The target is the phosphoribosylformylglycinamidine synthase subunit PurS from the TACK group.

Target sequence: MPRFVALVEVWLKEGLVDAEGKSVKEALNDMGYSVINVRVGKVYRIEIEAESKERAEYLIDEICRRLLANPVKDRYKFSVHEA

Starting minibinder sequence: MSEEQREALKELLRTMAENDIAGLEEVSDELNEGSKDLIEEIIESFKRVLKFIQRYISNLKKEGDLNEELEEAFEEFFETLKEIIKYLEEKKAQ

The predicted pose of the binder on its target:
């Protein structure tokens, strides 16, 4: 079966508090850097077998909605390319 | 689809619903203090989940994999999501 590589980015929705980002920002400010804002995200690189690119995109979206992204807290986007 | 696979899918739907409700509880302060833009973004996220699941069911029907018990499990999940969206719409209006 064809192989695909997906790059998935997961970020907190902008209106939500990013406690990790806030902690990083405060630490950088304490060190003397004039940092305005920090937000933390995750990137997943997923290798998957599928019959077509469209099928791979469907499966990646399913994985995101089932496991990688919480619809309350997260936004996500991804790209899929043939490996 | 095997009966084992159908049972696993029914359990996944229950777990997804439980996780969605828990997520709303985790951000209750932000929902109470948040802008209408945040609440709307969450609503749109749930609407996209509904569209995804509807397409998933359509594919199961085409493959002959959808039985009565599984269909009932999907209906329960849809009702949960619709109630969440209704709750969020009401909160946005406040």
């Amino acid at each position: 079966m064809p192989r695909f590589v997906a790059l998935v980015e997961v970020w907190l929705k902008e209106g939500l508090v990013d406690a990790e980002g806030k902690s990083v920002k405060e630490a950088l400010n304490d060190m003397g850097y004039s940092v305005i804002n920090v937000r933390v995200g995750k990137v997943y690189r997923i290798e998957i077998e599928a019959e077509s690119k469209e099928r791979a995109e469907y499966l990646i979206d399913e994985i995101c909605r089932r496991l990688l992204a919480n619809p309350v807290k997260d936004r996500y986007k991804f790209s899929v390319h043939e490996a | 689809m095997s009966e084992e696979q159908r049972e696993a899918l029914k359990e996944l739907l229950r777990t997804m619903a439980e996780n969605d409700i828990a997520g709303l509880e985790e951000v209750s302060d932000e929902l109470n203090e948040g802008s209408k833009d945040l609440i709307e973004e969450i609503i749109e996220s749930f609407k996209r989940v509904l569209k995804f699941i509807q397409r998933y069911i359509s594919n199961l029907k085409k493959e002959g994999d959808l039985n009565e018990e599984l269909e009932e499990a999907f209906e329960e999940f849809f009702e949960t999501l619709k109630e969440i969206i209704k709750y969020l719409e009401e909160k946005k209006a406040q």

The structures and binding outcomes here are all computed predictions, with no experimental measurements behind them.

## Positions 54 and 56

Is lysine in place of the binder's Gln54, with leucine in place of Tyr56, likely to strengthen binding? Gln54 has no lasting target contact, while Tyr56 rests against target Tyr58.

No, the pair probably weakens it relative to the parent sequence, meaning the best design so far. The variant cannot be placed reliably on the target. Losing the aromatic contact may matter, but the two effects cannot be separated.

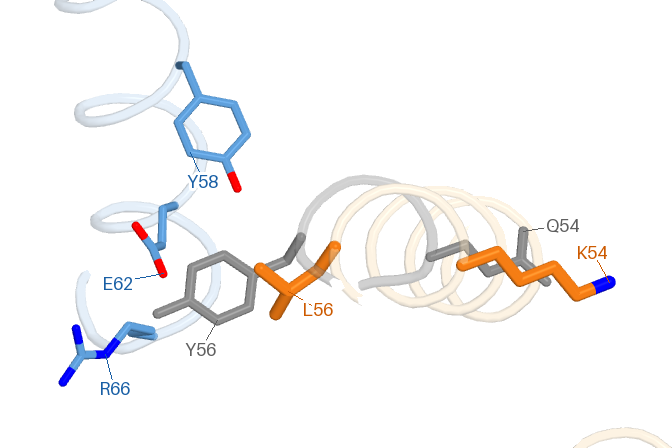
Leucine replaces Tyr56 and lysine replaces Gln54 near target Tyr58, Glu62 and Arg66, with old side chains gray, new ones orange and target residues blue. Throughout, dashed lines are the polar contacts of just the one model drawn; the discussion ignores those that don't recur across predictions.

## Positions 49 and 82

Does a variant with arginine in place of Val49 and asparagine in place of Lys82 gain or lose affinity? Val49 grazes target Arg65 and Pro71; Lys82, in the binder's third helix, has no regular partner on PurS.

It is predicted to lose affinity, and its bound position is uncertain. Putting a positive charge beside target Arg65 is a plausible cause.

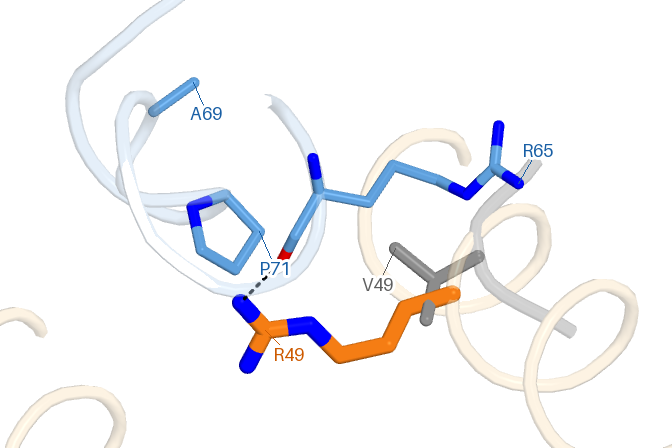
Arginine replaces Val49 near target Arg65, Ala69 and Pro71.

## Positions 9 and 23

In the binder's first helix, Leu9 brushes target Arg66, and Gly23 just reaches target Asn70 and Val72. Can you tell which way affinity moves with glutamine in place of Leu9 and methionine in place of Gly23?

Predicted affinity falls, and no dependable binding arrangement emerges. Methionine may crowd the target loop where glycine leaves room, or glutamine may disturb the binder's own packing.

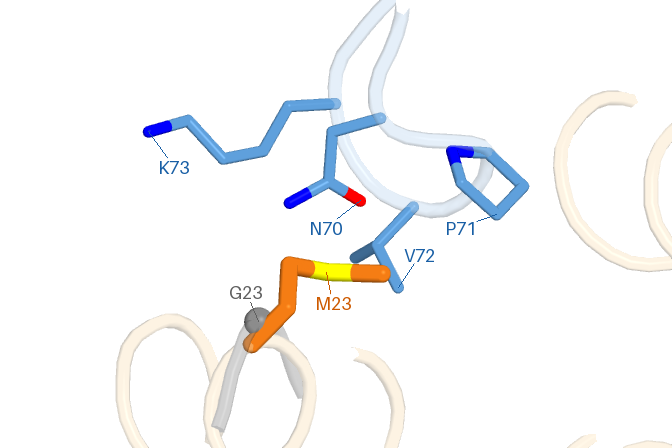
Methionine replaces Gly23 near target Asn70, Pro71, Val72 and Lys73, with the variant overlaid on the parent's pose.

## Positions 42 and 52

Should tyrosine in place of Ile42, with valine in place of Phe52, count as a gain-of-binding variant? From the binder's second helix, Ile42 contacts target Lys13 and Val72, while Phe52 lies across target Tyr58, Glu62 and Arg65.

No, it is expected to lose binding. Its placement is unresolved, but the larger tyrosine could overfill one site while the smaller valine underfills the other.

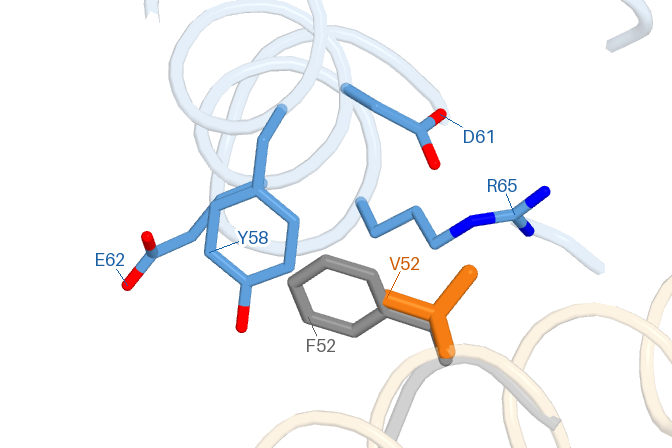
Valine replaces Phe52 near target Tyr58, Asp61, Glu62 and Arg65, with the variant overlaid on the parent's pose.

## Position 53

Does aspartate in place of Ile53, a second-helix residue with no persistent target contact, do anything to binding at all?

Yes, it greatly strengthens predicted binding. Asp53 forms a salt bridge with target Arg66, and binder Met16 now packs against the same arginine. The negative charge probably holds the arginine's tip where the rest of its side chain can meet nonpolar neighbors. This variant becomes the parent sequence.

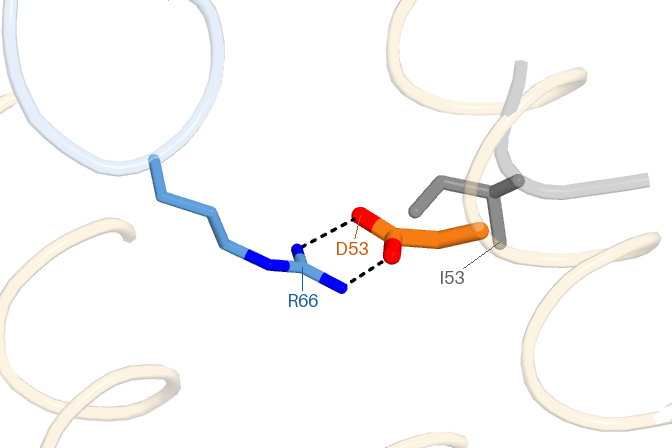
Aspartate replaces Ile53 near target Arg66.

## Position 49

Binder Val49 now sits against target Pro71. Is glutamine in place of Val49 likely to strengthen binding?

No, it probably weakens it severely, and the complex cannot be modelled with confidence. Glutamine's amide needs hydrogen-bond partners that a proline ring cannot offer, which suggests that this position prefers a nonpolar side chain.

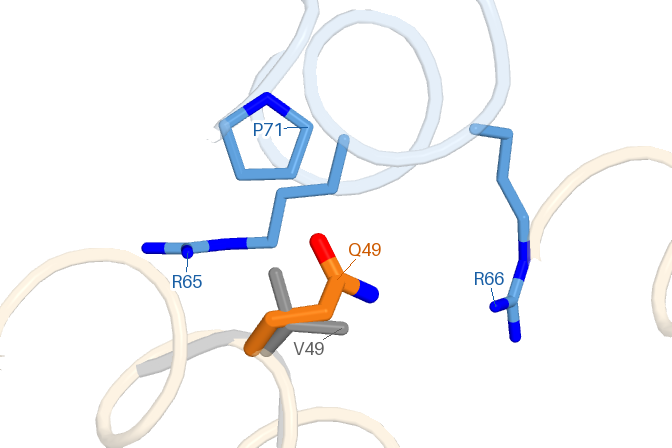
Glutamine replaces Val49 near target Arg65, Arg66 and Pro71, with the variant overlaid on the parent's pose.

## Position 45

Binder Ser45 hydrogen-bonds to target Lys13 and touches target Pro71. Does tryptophan in place of Ser45 raise or lower affinity compared with the parent sequence?

It lowers predicted affinity sharply, leaving no trustworthy bound structure. The large indole probably cannot fit the serine's space or reproduce its hydrogen bond.

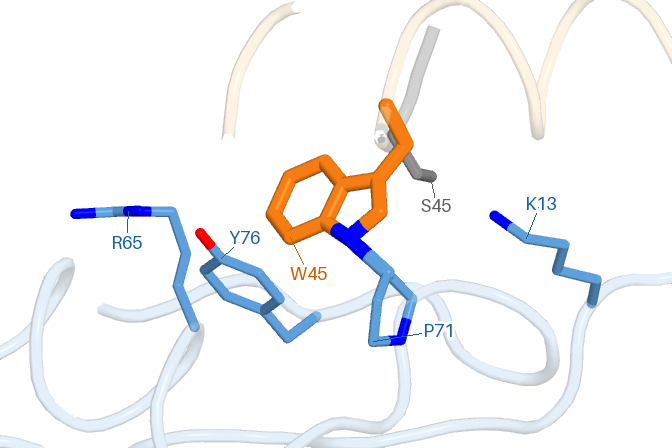
Tryptophan replaces Ser45 near target Lys13, Arg65, Pro71 and Tyr76.

## Positions 20 and 26

Can you say whether methionine in place of Asp20, with tyrosine in place of Glu26, costs or adds affinity? Asp20 skims target Asn70, Pro71 and Val72, and Glu26 forms a salt bridge with target Lys73.

The pair costs predicted affinity. Met20 meets target Pro71, while Tyr26 leans on target Lys73 and hydrogen-bonds to the backbone of target Val17. These additions may not repay the lost salt bridge. Binder Arg48 also comes close to target Arg65, where the like charges could repel.

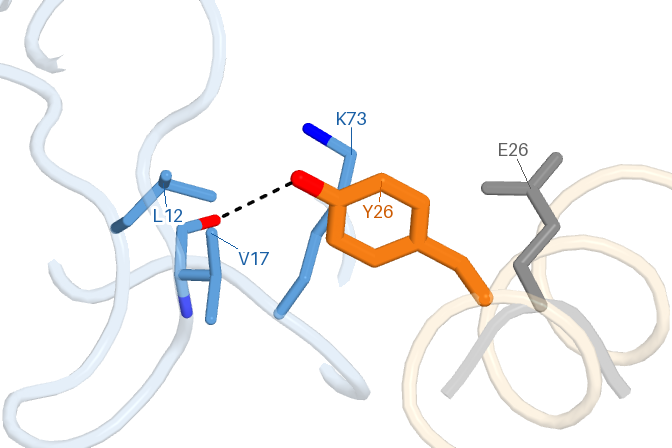
Tyrosine replaces Glu26 near target Leu12, Val17 and Lys73.

## Positions 48 and 49

Should we expect a gain of binding from glutamate in place of Arg48 and leucine in place of Val49? Arg48 makes only glancing contact with target Arg65, and Val49 rests on target Pro71.

Yes, predicted binding improves, and both mutations join the parent sequence. Leu49 packs against target Arg65, and binder Tyr56 gains a hydrogen bond to target Glu62. Glu48 only grazes that arginine, without a salt bridge. Fuller packing and relief of charge repulsion could each contribute.

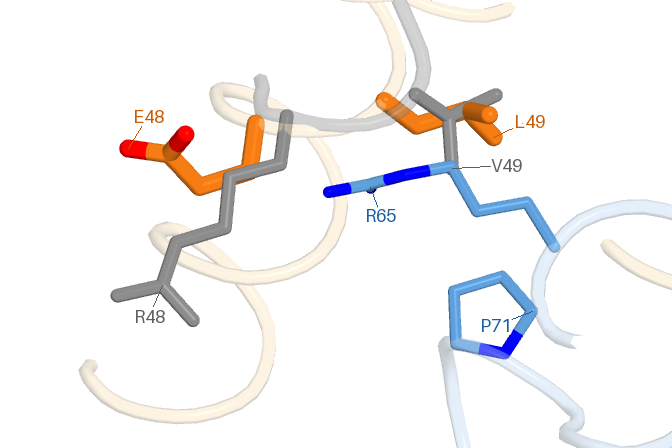
Leucine replaces Val49 and glutamate replaces Arg48 near target Arg65 and Pro71.

## Positions 20 and 41

Does valine in place of Asp20, with tyrosine in place of Glu41, change binding at all? Asp20 lightly contacts the target loop around Pro71, while Glu41 lies along target Lys13 and pairs with its charge.

Not really; predicted binding is about the same, and neither mutation is kept. Val20 packs against target Pro71, and Tyr41 contacts target Lys13 without the salt bridge. Binder Asn19 gains a backbone hydrogen bond to target Asn70, but binder Val27 and Leu38 lose some packing, so the changes may cancel.

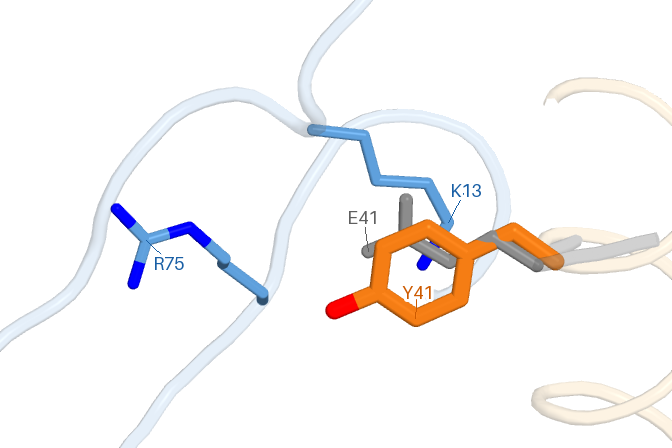
Tyrosine replaces Glu41 near target Lys13 and Arg75.

## Position 53 again

Is tyrosine in place of Asp53, the salt-bridge partner of target Arg66, likely to tighten binding?

No, it probably loosens it a great deal. Tyr53 scarcely reaches that arginine, binder Met16 loses contact with it, and binder Tyr56 lets go of target Glu62. With both isoleucine and tyrosine faring far worse than aspartate, charge appears more useful here than bulk.

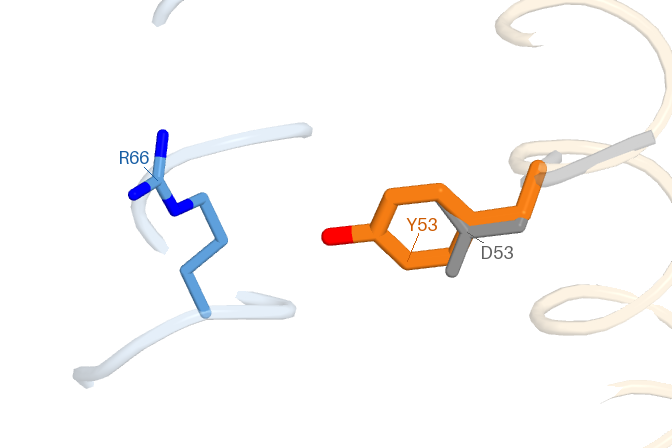
Tyrosine replaces Asp53 near target Arg66.

## Position 52

Binder Phe52 spans Tyr58, Glu62 and Arg65 on the target helix. Does the variant with leucine in place of Phe52 gain or lose affinity?

It suffers a large loss of predicted affinity. Leu52 still touches target Glu62 and Arg65 but misses Tyr58. Binder Leu12 also parts from target Arg66, and binder Tyr56 loses its hydrogen bond. Being nonpolar seems insufficient without the ring's reach and flat face.

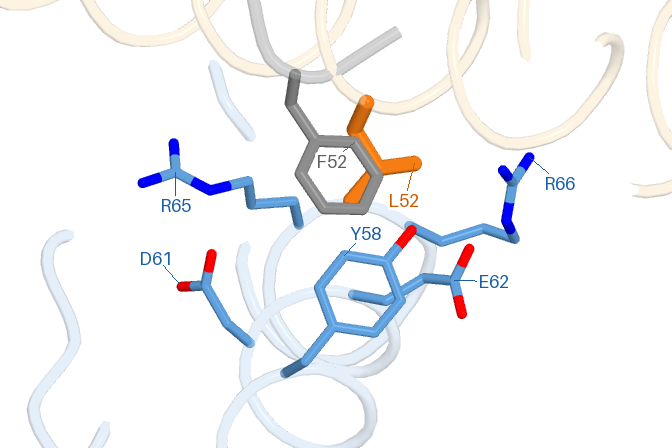
Leucine replaces Phe52 near target Tyr58, Asp61, Glu62, Arg65 and Arg66.

## Positions 46 and 77

Can you tell whether affinity rises or falls with leucine in place of Phe46 and tyrosine in place of Phe77? Phe46 covers target Pro71 and Val72; Phe77, in the binder's third helix, has no sustained target contact.

Neither; predicted affinity is roughly unchanged, and the parent sequence stays. Leu46 keeps target Pro71 but loses Val72, and Tyr77 finds no partner. New hydrogen bonds from binder Asn19 and Glu30 to target Asn70 and Val17, respectively, may compensate.

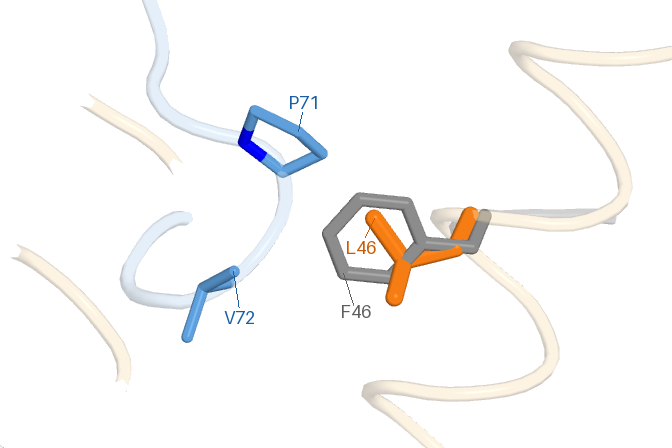
Leucine replaces Phe46 near target Pro71 and Val72.

## Positions 27 and 45

Should tyrosine in place of Val27, with tryptophan in place of Ser45, be considered a gain-of-binding variant? Val27 contacts target Leu16, Val72 and Lys73, and Ser45 hydrogen-bonds to target Lys13 while touching Pro71.

No, it is predicted to bind far more weakly. Tyr27 hydrogen-bonds to the backbone of target Val17, and Trp45 to that of target Arg65, while spreading over the loop around Pro71. However, binder Leu12 and Met16 leave target Arg66, and binder Glu26 loses its bridge to target Lys73. The bulky rings may win their contacts by displacing more valuable ones.

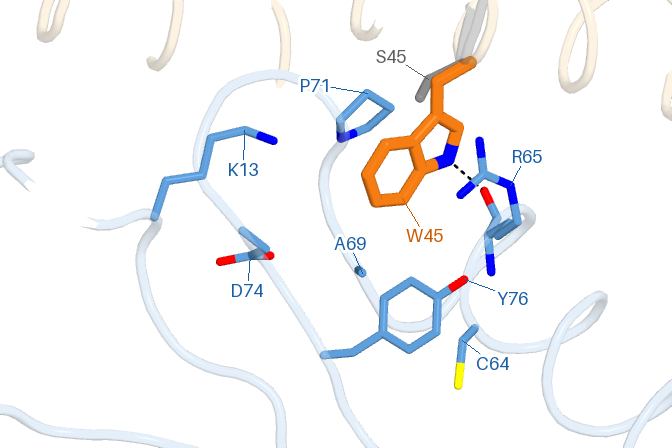
Tryptophan replaces Ser45 near target Lys13, Arg65, Ala69, Pro71 and Tyr76, with the parent overlaid on the variant's pose.

## Positions 12 and 20

Does isoleucine in place of Leu12, with serine in place of Asp20, have any effect on binding? Binder Leu12 rests against target Arg66, and Asp20 brushes target Asn70, Pro71 and Val72.

Yes, it strengthens predicted binding, and both mutations enter the parent sequence. Ile12 keeps the arginine contact, and Ser20 only skims the loop. Binder Asn19 gains its backbone hydrogen bond to target Asn70, but that also appears in variants that do not improve, so the contacts leave this gain unexplained.

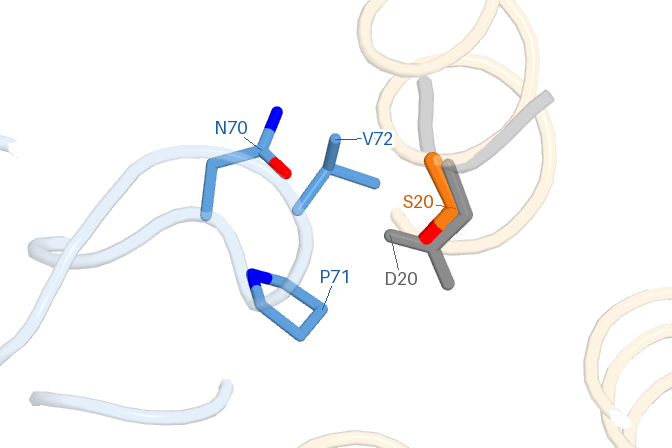
Serine replaces Asp20 near target Asn70, Pro71 and Val72.

## Positions 20 and 52

Is threonine in place of Ser20, with serine in place of Phe52, likely to strengthen binding? Ser20 grazes target Pro71 and Val72, while Phe52 covers target Tyr58, Glu62 and Arg65.

No, the pair probably weakens it greatly. Thr20 keeps the same faint contacts, but Ser52 hardly reaches the target helix. Binder Ile12 and Tyr56 also separate from target Arg66 and Glu62, respectively. Given the result with leucine alone at position 52, the missing ring is the likelier cause.

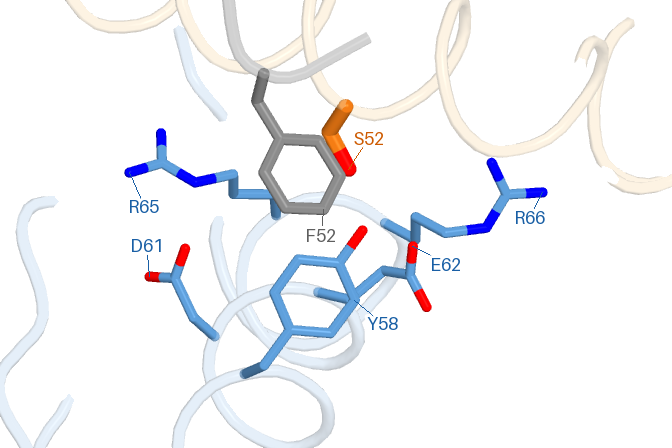
Serine replaces Phe52 near target Tyr58, Asp61, Glu62, Arg65 and Arg66.

## Positions 27 and 48

Does a variant with glutamine in place of Val27 and phenylalanine in place of Glu48 gain or lose affinity? Val27 now contacts target Leu16 and Lys73, and Glu48 just reaches target Arg65.

It loses predicted affinity. Gln27 keeps the valine's partners and adds target Val72, while Phe48 remains at the arginine's edge, so the contacts offer no clear explanation. Removing a negative charge near arginine, or partly burying an amide, might be responsible.

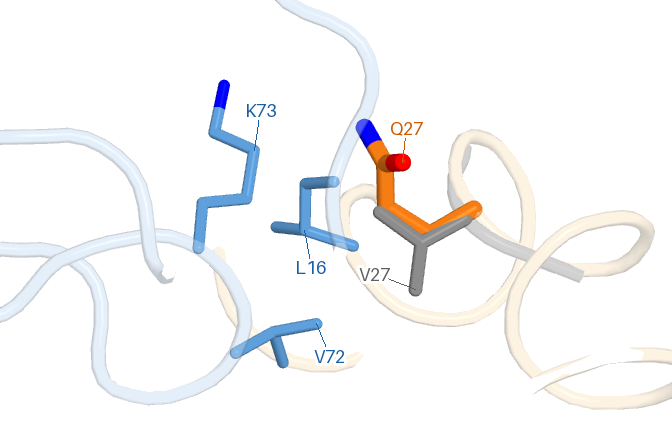
Glutamine replaces Val27 near target Leu16, Val72 and Lys73.

## What the predictions favor

The best design in the series carries Ile12, Ser20, Glu48, Leu49 and Asp53. It is predicted to bind far better than the starting sequence, with a confidently modelled interface.

Its sequence: MSEEQREALKEILRTMAENSIAGLEEVSDELNEGSKDLIEEIIESFKELLKFDQRYISNLKKEGDLNEELEEAFEEFFETLKEIIKYLEEKKAQ

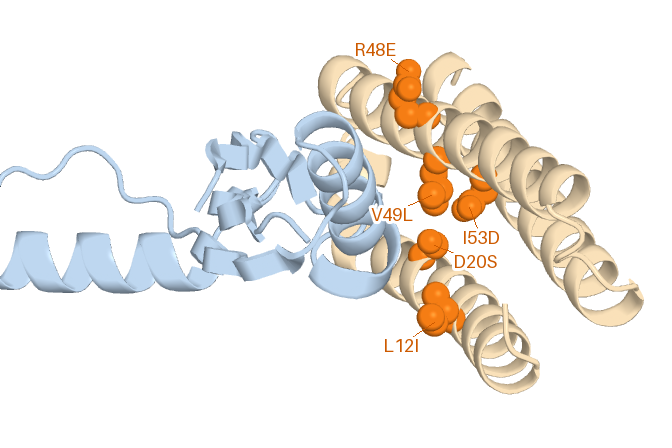
The whole final complex shows the target in pale blue, the binder in pale orange and the side chains that differ from the start as orange spheres.

Against the target helix, the predictions most clearly favor aspartate at binder position 53, pairing with target Arg66, and phenylalanine at 52, spanning target Tyr58, Glu62 and Arg65. Nonpolar binder residues at 12, 16 and 49 pack against the two arginines, and binder Tyr56 hydrogen-bonds to target Glu62.

Against the target loops, they favor a small hydrogen-bonding serine at binder position 45. Binder Leu24, Val27, Leu38, Ile42 and Phe46 supply the nonpolar surface, with leucine apparently tolerated at 46. Acidic residues flank it, with binder Glu26 meeting target Lys73 and binder Glu41 meeting target Lys13 and Arg75. The individual merits of the binder's Ile12, Ser20, Glu48 and Leu49 are less certain, because these mutations arrive in pairs.

The predictions argue against shrinking binder position 52, removing the charge at 53, putting polar or positive side chains at 49, and forcing tryptophan into 45. Variants that trade an existing salt bridge for aromatic contacts show no predicted gain.